A serine just past the end of a strand marks this site on the conjugal transfer protein of Orientia tsutsugamushi, offering both its hydroxyl and its backbone to a glutamate on the binder, a nanobody. The structures and the direction of every shift in binding come from computation, and none has been checked by experiment.

Target: MILQVKEDCLLCKAFMPIVQGFANKYAFQLLAVSKNNELLNKLNPKHVVPVLYLVASDGKKIYAVARSIISEDKIIDNILAIDRYYHKLETR

Starting nanobody: EVQLVESGGRLVRTGGSLRLSCAASGLTDNQYIMSWFRQAPGKEREVVADILYTGAETWHADFVKGRFTISRDNAKNTVYLQMNSLKPEDTAVYYCAREVYSGGKAYIHWGQGTQVTVSS

Computed backbone of the complex, before any changes:
């Protein structure tokens, strides 16, 4: 998973322990990025942070899971919703 | 300790091609965004391209779009910049870099740089 942040961002500081706890619990690796992220800026044109992204298991796509602070349970709900939507597109 | 070593910079003619390499060593993780930057004489460093550690997602600056391609060799932990249709304005020192975010701050690991010179 990838967390897009800024330096000196209060919401980013509040969200980091929730995301780190989630990543540890479900065995995700977490990468936090604040600079060198023009790749992520395509997915976040307003540059509002924090944003949590899921990297697809095949490594080919990145999905936004959260665009502000949310609970662990909501992270799970959003991941499951992303999976069902794109799984439906694959199975015709 | 993380070390980034660029290579492949040289003198080429306008319209020529060049491939830069960035060899990474000492990485303790395998998830990162790697970038190429360049710095022309008397100018600030500017981002040229980004690549996700999977190699599938990339970004290129508009001033190099269609001419430069960032890529990655997963087996060698090496990132490349293929530079085609080179122009004199591409003359710069090229750096690879990766970010480390720790303690609420971002730190950039820079390579030593490799000089690219494009003659008219």
């Amino acid at each position: 998973m990838i967390l897009q942040v800024k330096e000196d961002c209060l919401l980013c500081k509040a969200f980091m322990p929730i995301v780190q706890g989630f990543a540890n619990k479900y065995a995700f690796q977490l990468l936090a990025v604040s600079k060198n992220n023009e790749l992520l800026n395509k997915l976040n044109p307003k540059h509002v942070v924090p944003v949590l992204y899921l990297v697809a298991s095949d490594g080919k796509k990145i999905y936004a899971v959260a665009r502000s602070i949310i609970s662990e349970d909501k992270i799970i709900d959003n991941i499951l919703a992303i999976d069902r939507y794109y799984h439906k597109l694959e199975t015709r | 300790e993380v070390q980034l070593v660029e290579s492949g910079g040289r003198l080429v003619r306008t319209g020529g091609s060049l491939r830069l390499s960035c060899a990474a060593s000492g990485l303790t993780d395998n998830q990162y965004i790697m970038s190429w930057f360049r710095q022309a004489p008397g100018k600030e460093r500017e981002v040229v391209a980004d690549i996700l550690y999977t190699g599938a997602e990339t970004w290129h600056a508009d001033f190099v779009k269609g001419r430069f391609t960032i890529s990655r060799d997963n087996a060698k932990n090496t990132v490349y910049l293929q530079m085609n249709s080179l122009k004199p304005e591409d003359t710069a020192v090229y750096y690879c870099a990766r970010e480390v975010y720790s303690g609420g701050k971002a730190y950039i690991h820079w390579g030593q740089g490799t000089q690219v010179t494009v003659s008219s």

Residues are numbered sequentially along each chain, without an antibody numbering scheme. The serine is target S34, and its partner is E99 in the binder's CDR3. CDR2 lies against target L39, V55, I62 and the loop at G59 and K60, while CDR1 meets target Q29. Each variant is made from the parent, the best design so far.

Y53L+G104K changes two lightly engaged binder residues: Y53 in CDR2 grazes target V55, and G104 in CDR3 brushes target E7 and D8. Predicted binding is greatly reduced, and the starting design remains the parent. The variant cannot be placed reliably on the target, so there are no contacts to explain the loss.

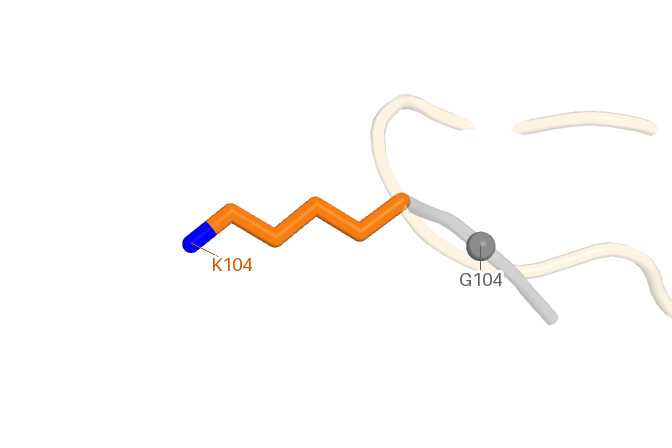
G104K is overlaid on the parent complex, old residue in gray and new in orange, with no target residue (blue elsewhere) close enough to draw. Dashes in these pictures mark polar contacts in a single prediction; a bond that most other predictions lack is treated as absent in the text.

W59L+R98H replaces a CDR2 tryptophan resting on target E38 and L39 and a CDR3 arginine that just reaches target N36. This is a far poorer predicted binder, with no dependable model of the complex. Leucine may cover too little of the target helix, although the two changes cannot be separated.

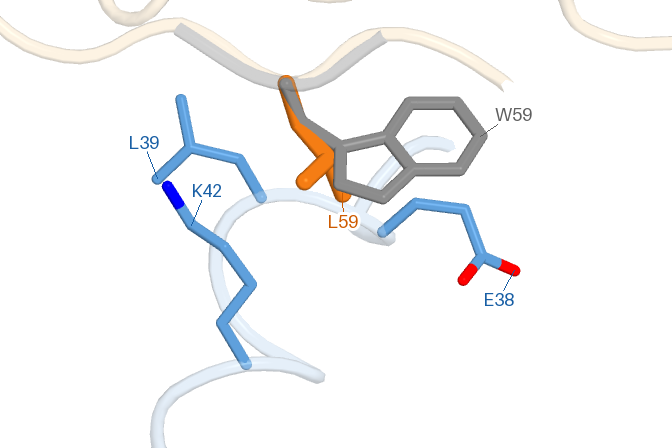
W59L is overlaid on the parent complex beside target E38, L39 and K42.

In L52F+R98S, the CDR2 leucine being replaced sits against target V55 and I62, and the arginine is again the one near target N36. The pair is expected to hurt badly and is dropped. No convincing bound arrangement emerges. Phenylalanine may crowd the hydrophobic patch, or the binder may need R98 to shape CDR3.

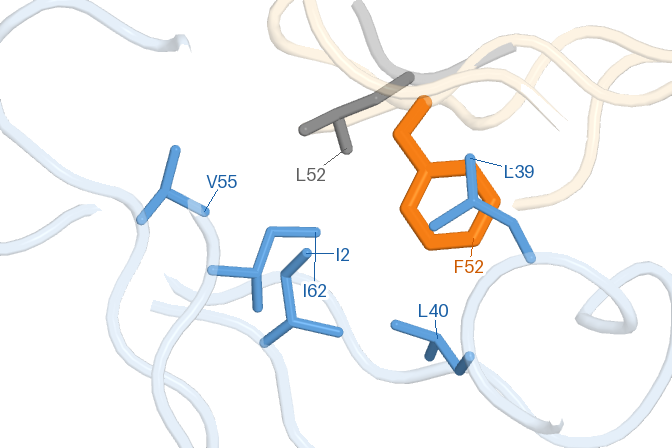
L52F is superimposed on the parent complex among target I2, L39, L40, V55 and I62.

Q31L+A106F alters CDR1 and CDR3. Binder Q31 touches and hydrogen-bonds to target Q29, while binder A106 contacts target K35 and bonds through its backbone to target E7. Predicted binding is improved, and this variant becomes the parent. The leucine lies along target Q29, L30 and L31, and the phenylalanine covers target V5, A32, V33 and S34, keeping the backbone bond. The added nonpolar burial probably outweighs losses elsewhere, including the salt bridge from binder E57 to target K42, though neither change can be credited alone.

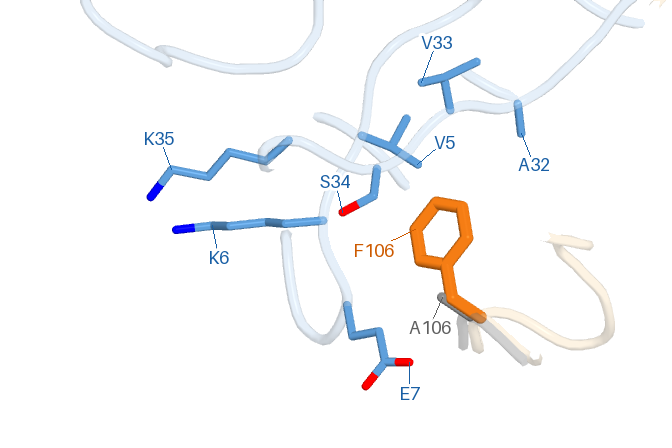
A106F is shown with target V5, E7 and A32 through K35.

Y53W+T58F enlarges two CDR2 residues that, in this parent, only skim target V55 and L39, respectively. The variant outperforms the parent in silico, and both changes are carried forward. W53 reaches target I2, L31 and V55, while F58 makes a backbone hydrogen bond to target K42. A broad indole plausibly suits those aliphatic strand residues, but its share of the gain is not isolated.

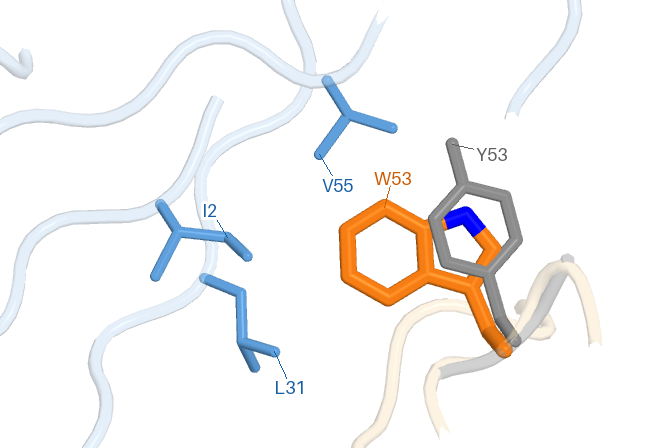
Y53W is shown with target I2, L31 and V55.

I33V trims one carbon from a CDR1 side chain that contacts target V33 and L40. The change is expected to hurt, so isoleucine stays. The valine touches target L39 instead, which suggests that the extra length is needed to fill this hydrophobic space.

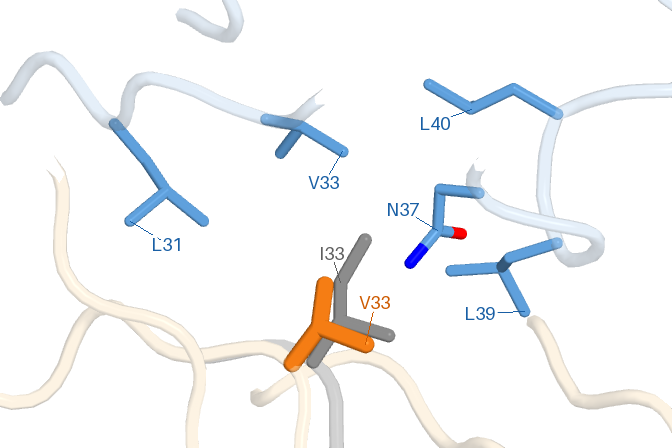
I33V appears with target L31, V33, N37, L39 and L40.

L31W puts a large ring in place of the CDR1 leucine lying along target Q29, L30 and L31. It underperforms in silico. The tryptophan keeps all those neighbors and adds a hydrogen bond to target Q29, so the contacts do not explain the result.

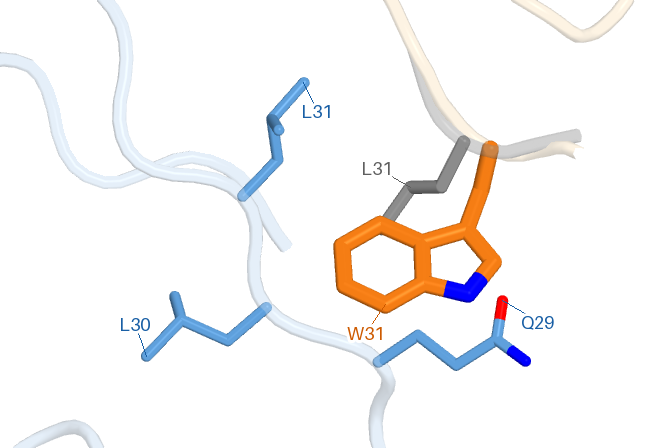
L31W appears with target Q29, L30 and L31.

K105P replaces a CDR3 lysine that leans on target E7. Predicted binding is reduced, and the lysine is retained. Proline still touches E7, so the cost may lie in losing a positive charge near acidic target residues or in constraining the loop's backbone.

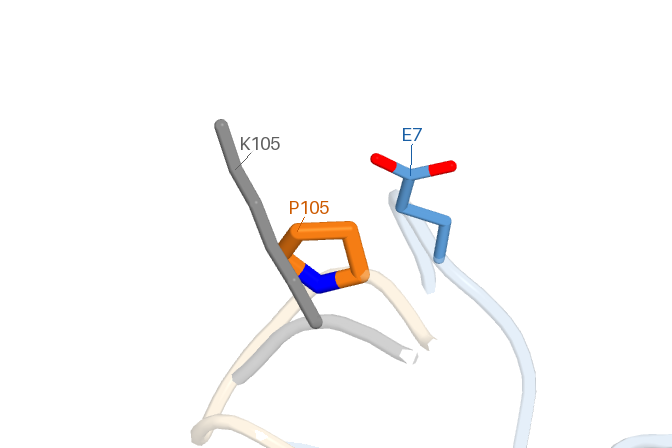
K105P is drawn next to target E7.

D50Q+F106Y changes a CDR2 aspartate that touches target L39 and bonds to its backbone, along with the CDR3 phenylalanine over target V5, A32, V33 and S34. The result is a much poorer predicted binder. Yet Q50 bonds to the backbone of target E38 and L39, and Y106 to that of target V33 and S34, while leaving A32. The new bonds may not repay the cost of stripping water from polar groups, but the contacts do not account for so large a drop.

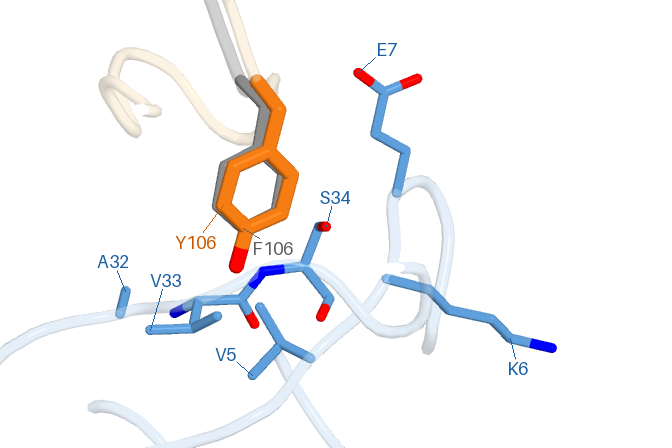
F106Y is shown among target V5, K6, E7, A32, V33 and S34.

T54L removes the hydroxyl from a CDR2 threonine that rests on target G59 and hydrogen-bonds to its backbone. This is expected to hurt and is not kept. Leucine makes only glancing contact with target D58 and G59, and binder W53 loses target I2 and L31. Although backbone bonds appear elsewhere, the small polar residue seems to help seat CDR2.

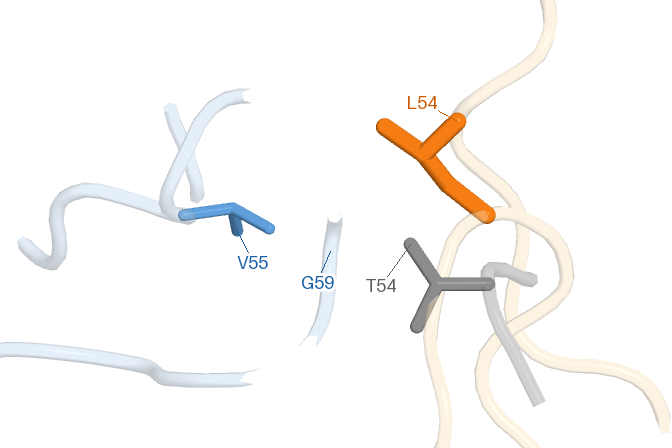
T54L is drawn with target V55 and G59.

F106N swaps the ring covering target V5, A32, V33 and S34 for a small amide. The variant underperforms the parent in silico. The nanobody is modelled in a different position, with N106 only grazing target R84, which suggests that the ring helps hold CDR3 on its nonpolar patch.

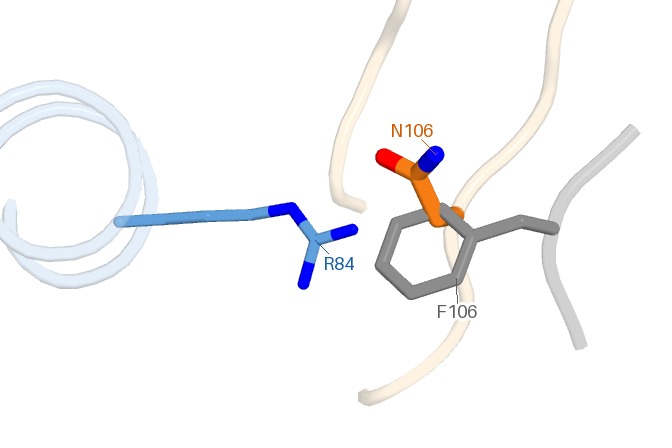
F106N is shown near target R84, with the parent overlaid on the variant's position.

E99D+F106W shortens the CDR3 glutamate that touches target S34 and bonds to its backbone, and enlarges the ring over target V5 and A32 through S34. Predicted binding is sharply reduced. D99 hardly reaches S34 and loses the bond, while W106 contacts target V5, E7 and A32 but leaves V33 and S34. Aspartate is probably too short, though tryptophan may add to the loss.

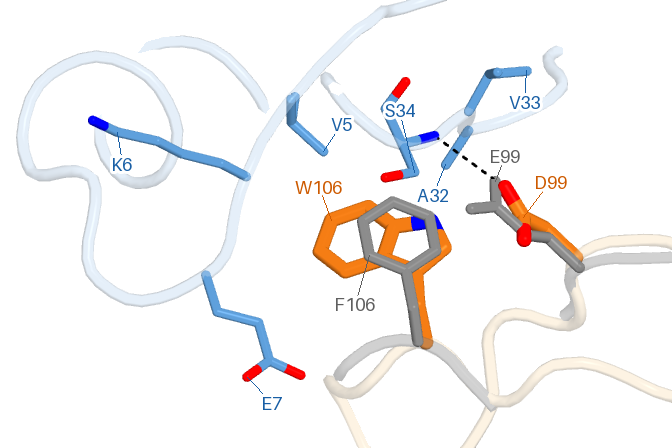
E99D+F106W is shown with target V5, K6, E7, A32, V33 and S34.

D50V+E99Y replaces two binder carboxylates, at positions that bond to the target backbone at L39 and S34, respectively. It underperforms by a wide margin in silico, and the parent stands. The modelling yields no trustworthy complex. Loss of either polar anchor, or both, is a reasonable explanation.

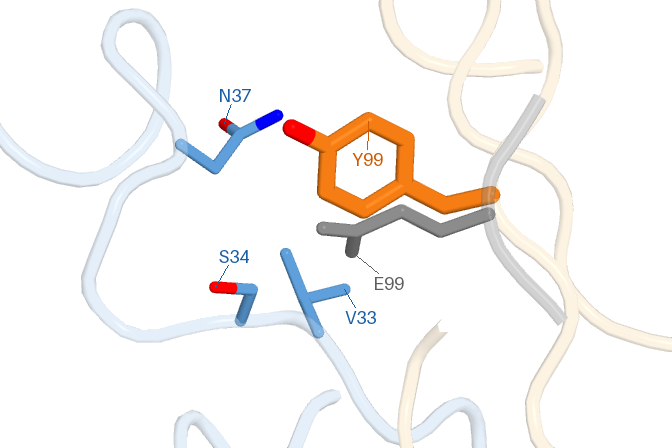
E99Y is overlaid on the parent complex near target V33, S34 and N37.

E57I takes the charge off a CDR2 residue that forms a salt bridge with target K42 in this parent and touches target I62. The variant is a better predicted binder and becomes the parent. I57 nestles against target L39, K60, K61 and I62, and binder L52 regains target V55. Burial among aliphatic residues and the hydrocarbon stems of lysines appears to be worth more here than an ion pair that comes and goes between models.

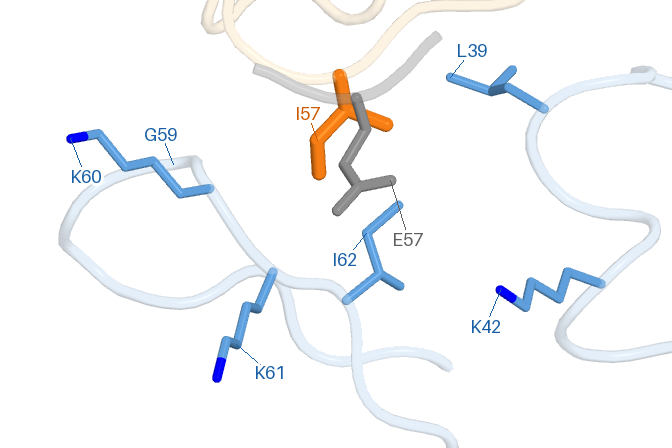
E57I is shown with target L39, K42 and G59 through I62.

L31Y+I57L changes the binder leucine along target Q29, L30 and L31 and the new isoleucine against target L39, K60, K61 and I62. Together they are expected to hurt, and neither is kept. Y31 holds only target Q29, L57 loses target L39, and binder L52 slips off target V55. Poorer shape matching at either position could be responsible.

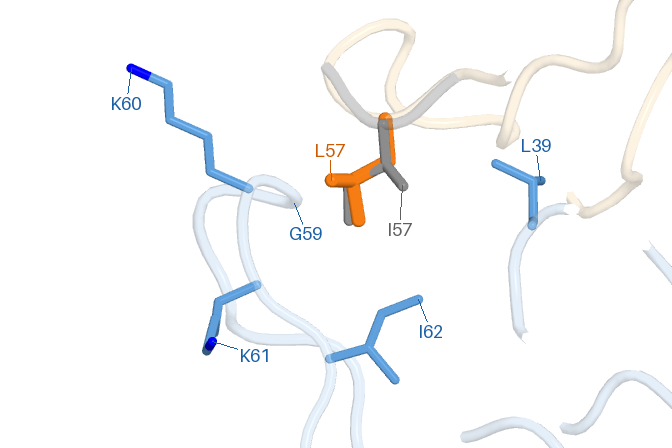
I57L appears with target L39 and G59 through I62.

A56R+F106W enlarges the CDR2 alanine against target K60 and the CDR3 ring on target V5, A32, V33 and S34. Predicted binding is reduced. R56 contacts target G59 and K60, bringing two positive charges close, while W106 keeps the ring's partners and adds contact and a backbone bond with target E7. Repulsion is a plausible cause, but the larger ring cannot be ruled out.

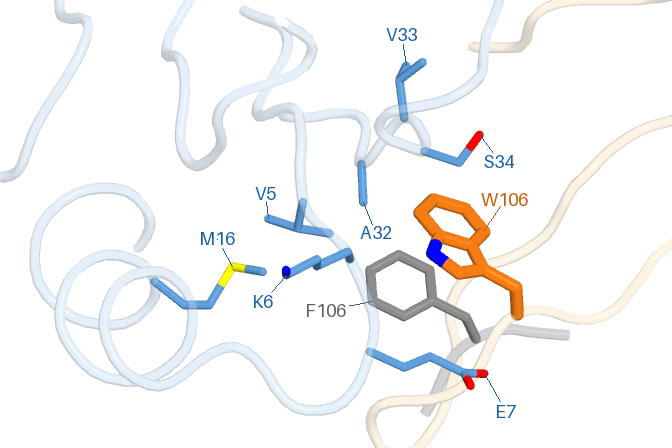
F106W is drawn with target V5, E7, M16 and A32 through S34.

T54D+E99R puts an acid at the binder threonine bonded to target G59 and reverses the charge of E99, which now touches target V33 through K35 and bonds to the S34 hydroxyl and the S34 and K35 backbone. This is a far poorer predicted binder, and its placement is unresolved. Arginine probably cannot replace a carboxylate as a hydrogen-bond acceptor, although T54D may also contribute.

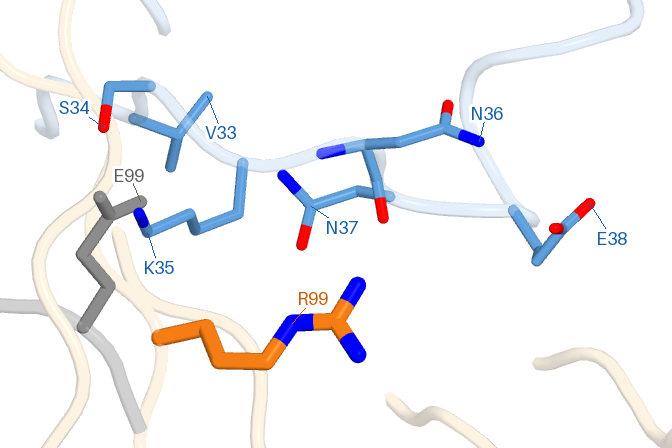
E99R is superimposed on the parent complex beside target V33 through E38.

L31Y+E99D exchanges the binder leucine along target Q29 through L31 and shortens the glutamate bonded to target S34 and K35. The combination is expected to hurt severely. No reliable contacts can be read from the model, but the result agrees with the earlier suggestion that position 99 needs glutamate's reach.

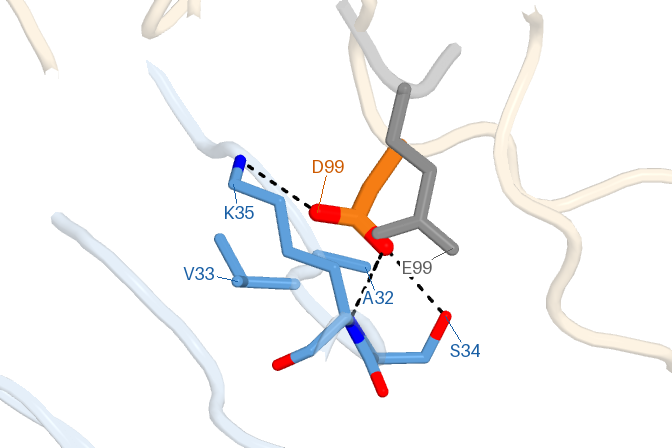
E99D is shown with target A32, V33, S34 and K35.

L52Y places a phenol ring where the CDR2 leucine meets target L39, V55 and I62. Predicted binding is greatly reduced, and leucine stays. No well-defined complex results. As the variant containing L52F fares similarly, this space probably cannot accommodate an aromatic ring.

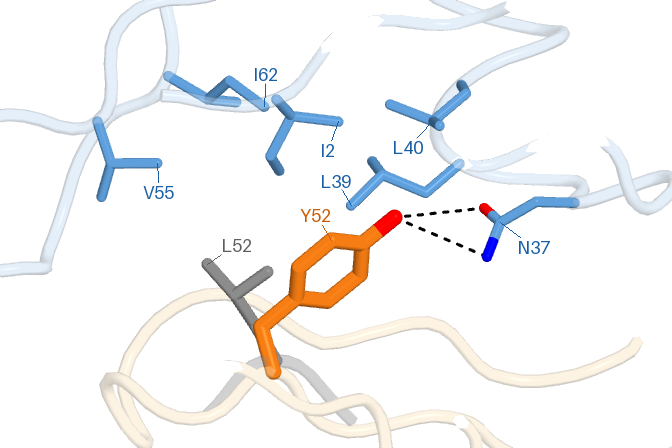
L52Y is overlaid on the parent complex among target I2, L39, L40, V55 and I62.

The best design overall carries Q31L+Y53W+E57I+T58F+A106F. It is a far better predicted binder than the start, and its interface is modelled with moderate confidence.

Final nanobody: EVQLVESGGRLVRTGGSLRLSCAASGLTDNLYIMSWFRQAPGKEREVVADILWTGAIFWHADFVKGRFTISRDNAKNTVYLQMNSLKPEDTAVYYCAREVYSGGKFYIHWGQGTQVTVSS

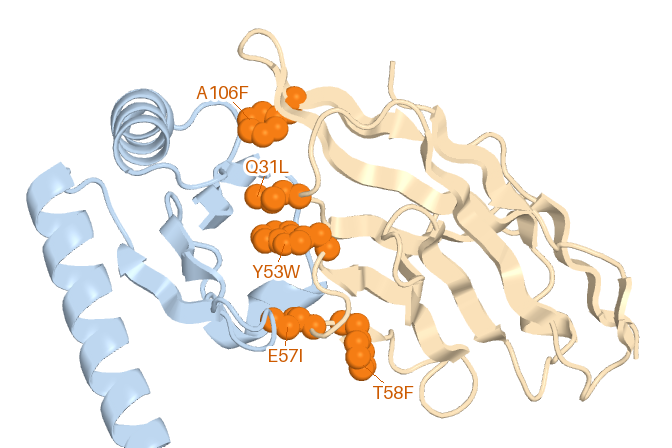
The final complex is shown with the target in pale blue, the binder in pale orange and the side chains that differ from the start as orange spheres.

The predictions favor a binder that covers this target's nonpolar patches with closely fitted hydrophobic side chains. Single changes support leucine at binder position 31, isoleucine at 33, leucine at 52, isoleucine at 57 between target L39 and I62, and phenylalanine at 106 over target V5 and A32. Binder W53 on the target's strands and W59 on its helix are supported only by paired changes, and F58 has no clear contact in the final model.

The predictions also favor keeping the binder's polar anchors: E99 at target S34 and K35, D50 at the backbone around target E38 and L39, and T54 at target G59. Every variant that alters E99 or D50 is a far poorer predicted binder, though each carries a second change. Lysine is preferred to proline at binder position 105.

The computed results argue against aromatic rings at binder positions 31 and 52, a shorter side chain at 33 or 99, a polar one at 106, and possibly a positive charge beside target K60. Extra bulk or an extra hydrogen bond does not by itself improve predicted binding, which appears to depend on each side chain matching the size and chemistry of the surface beneath it.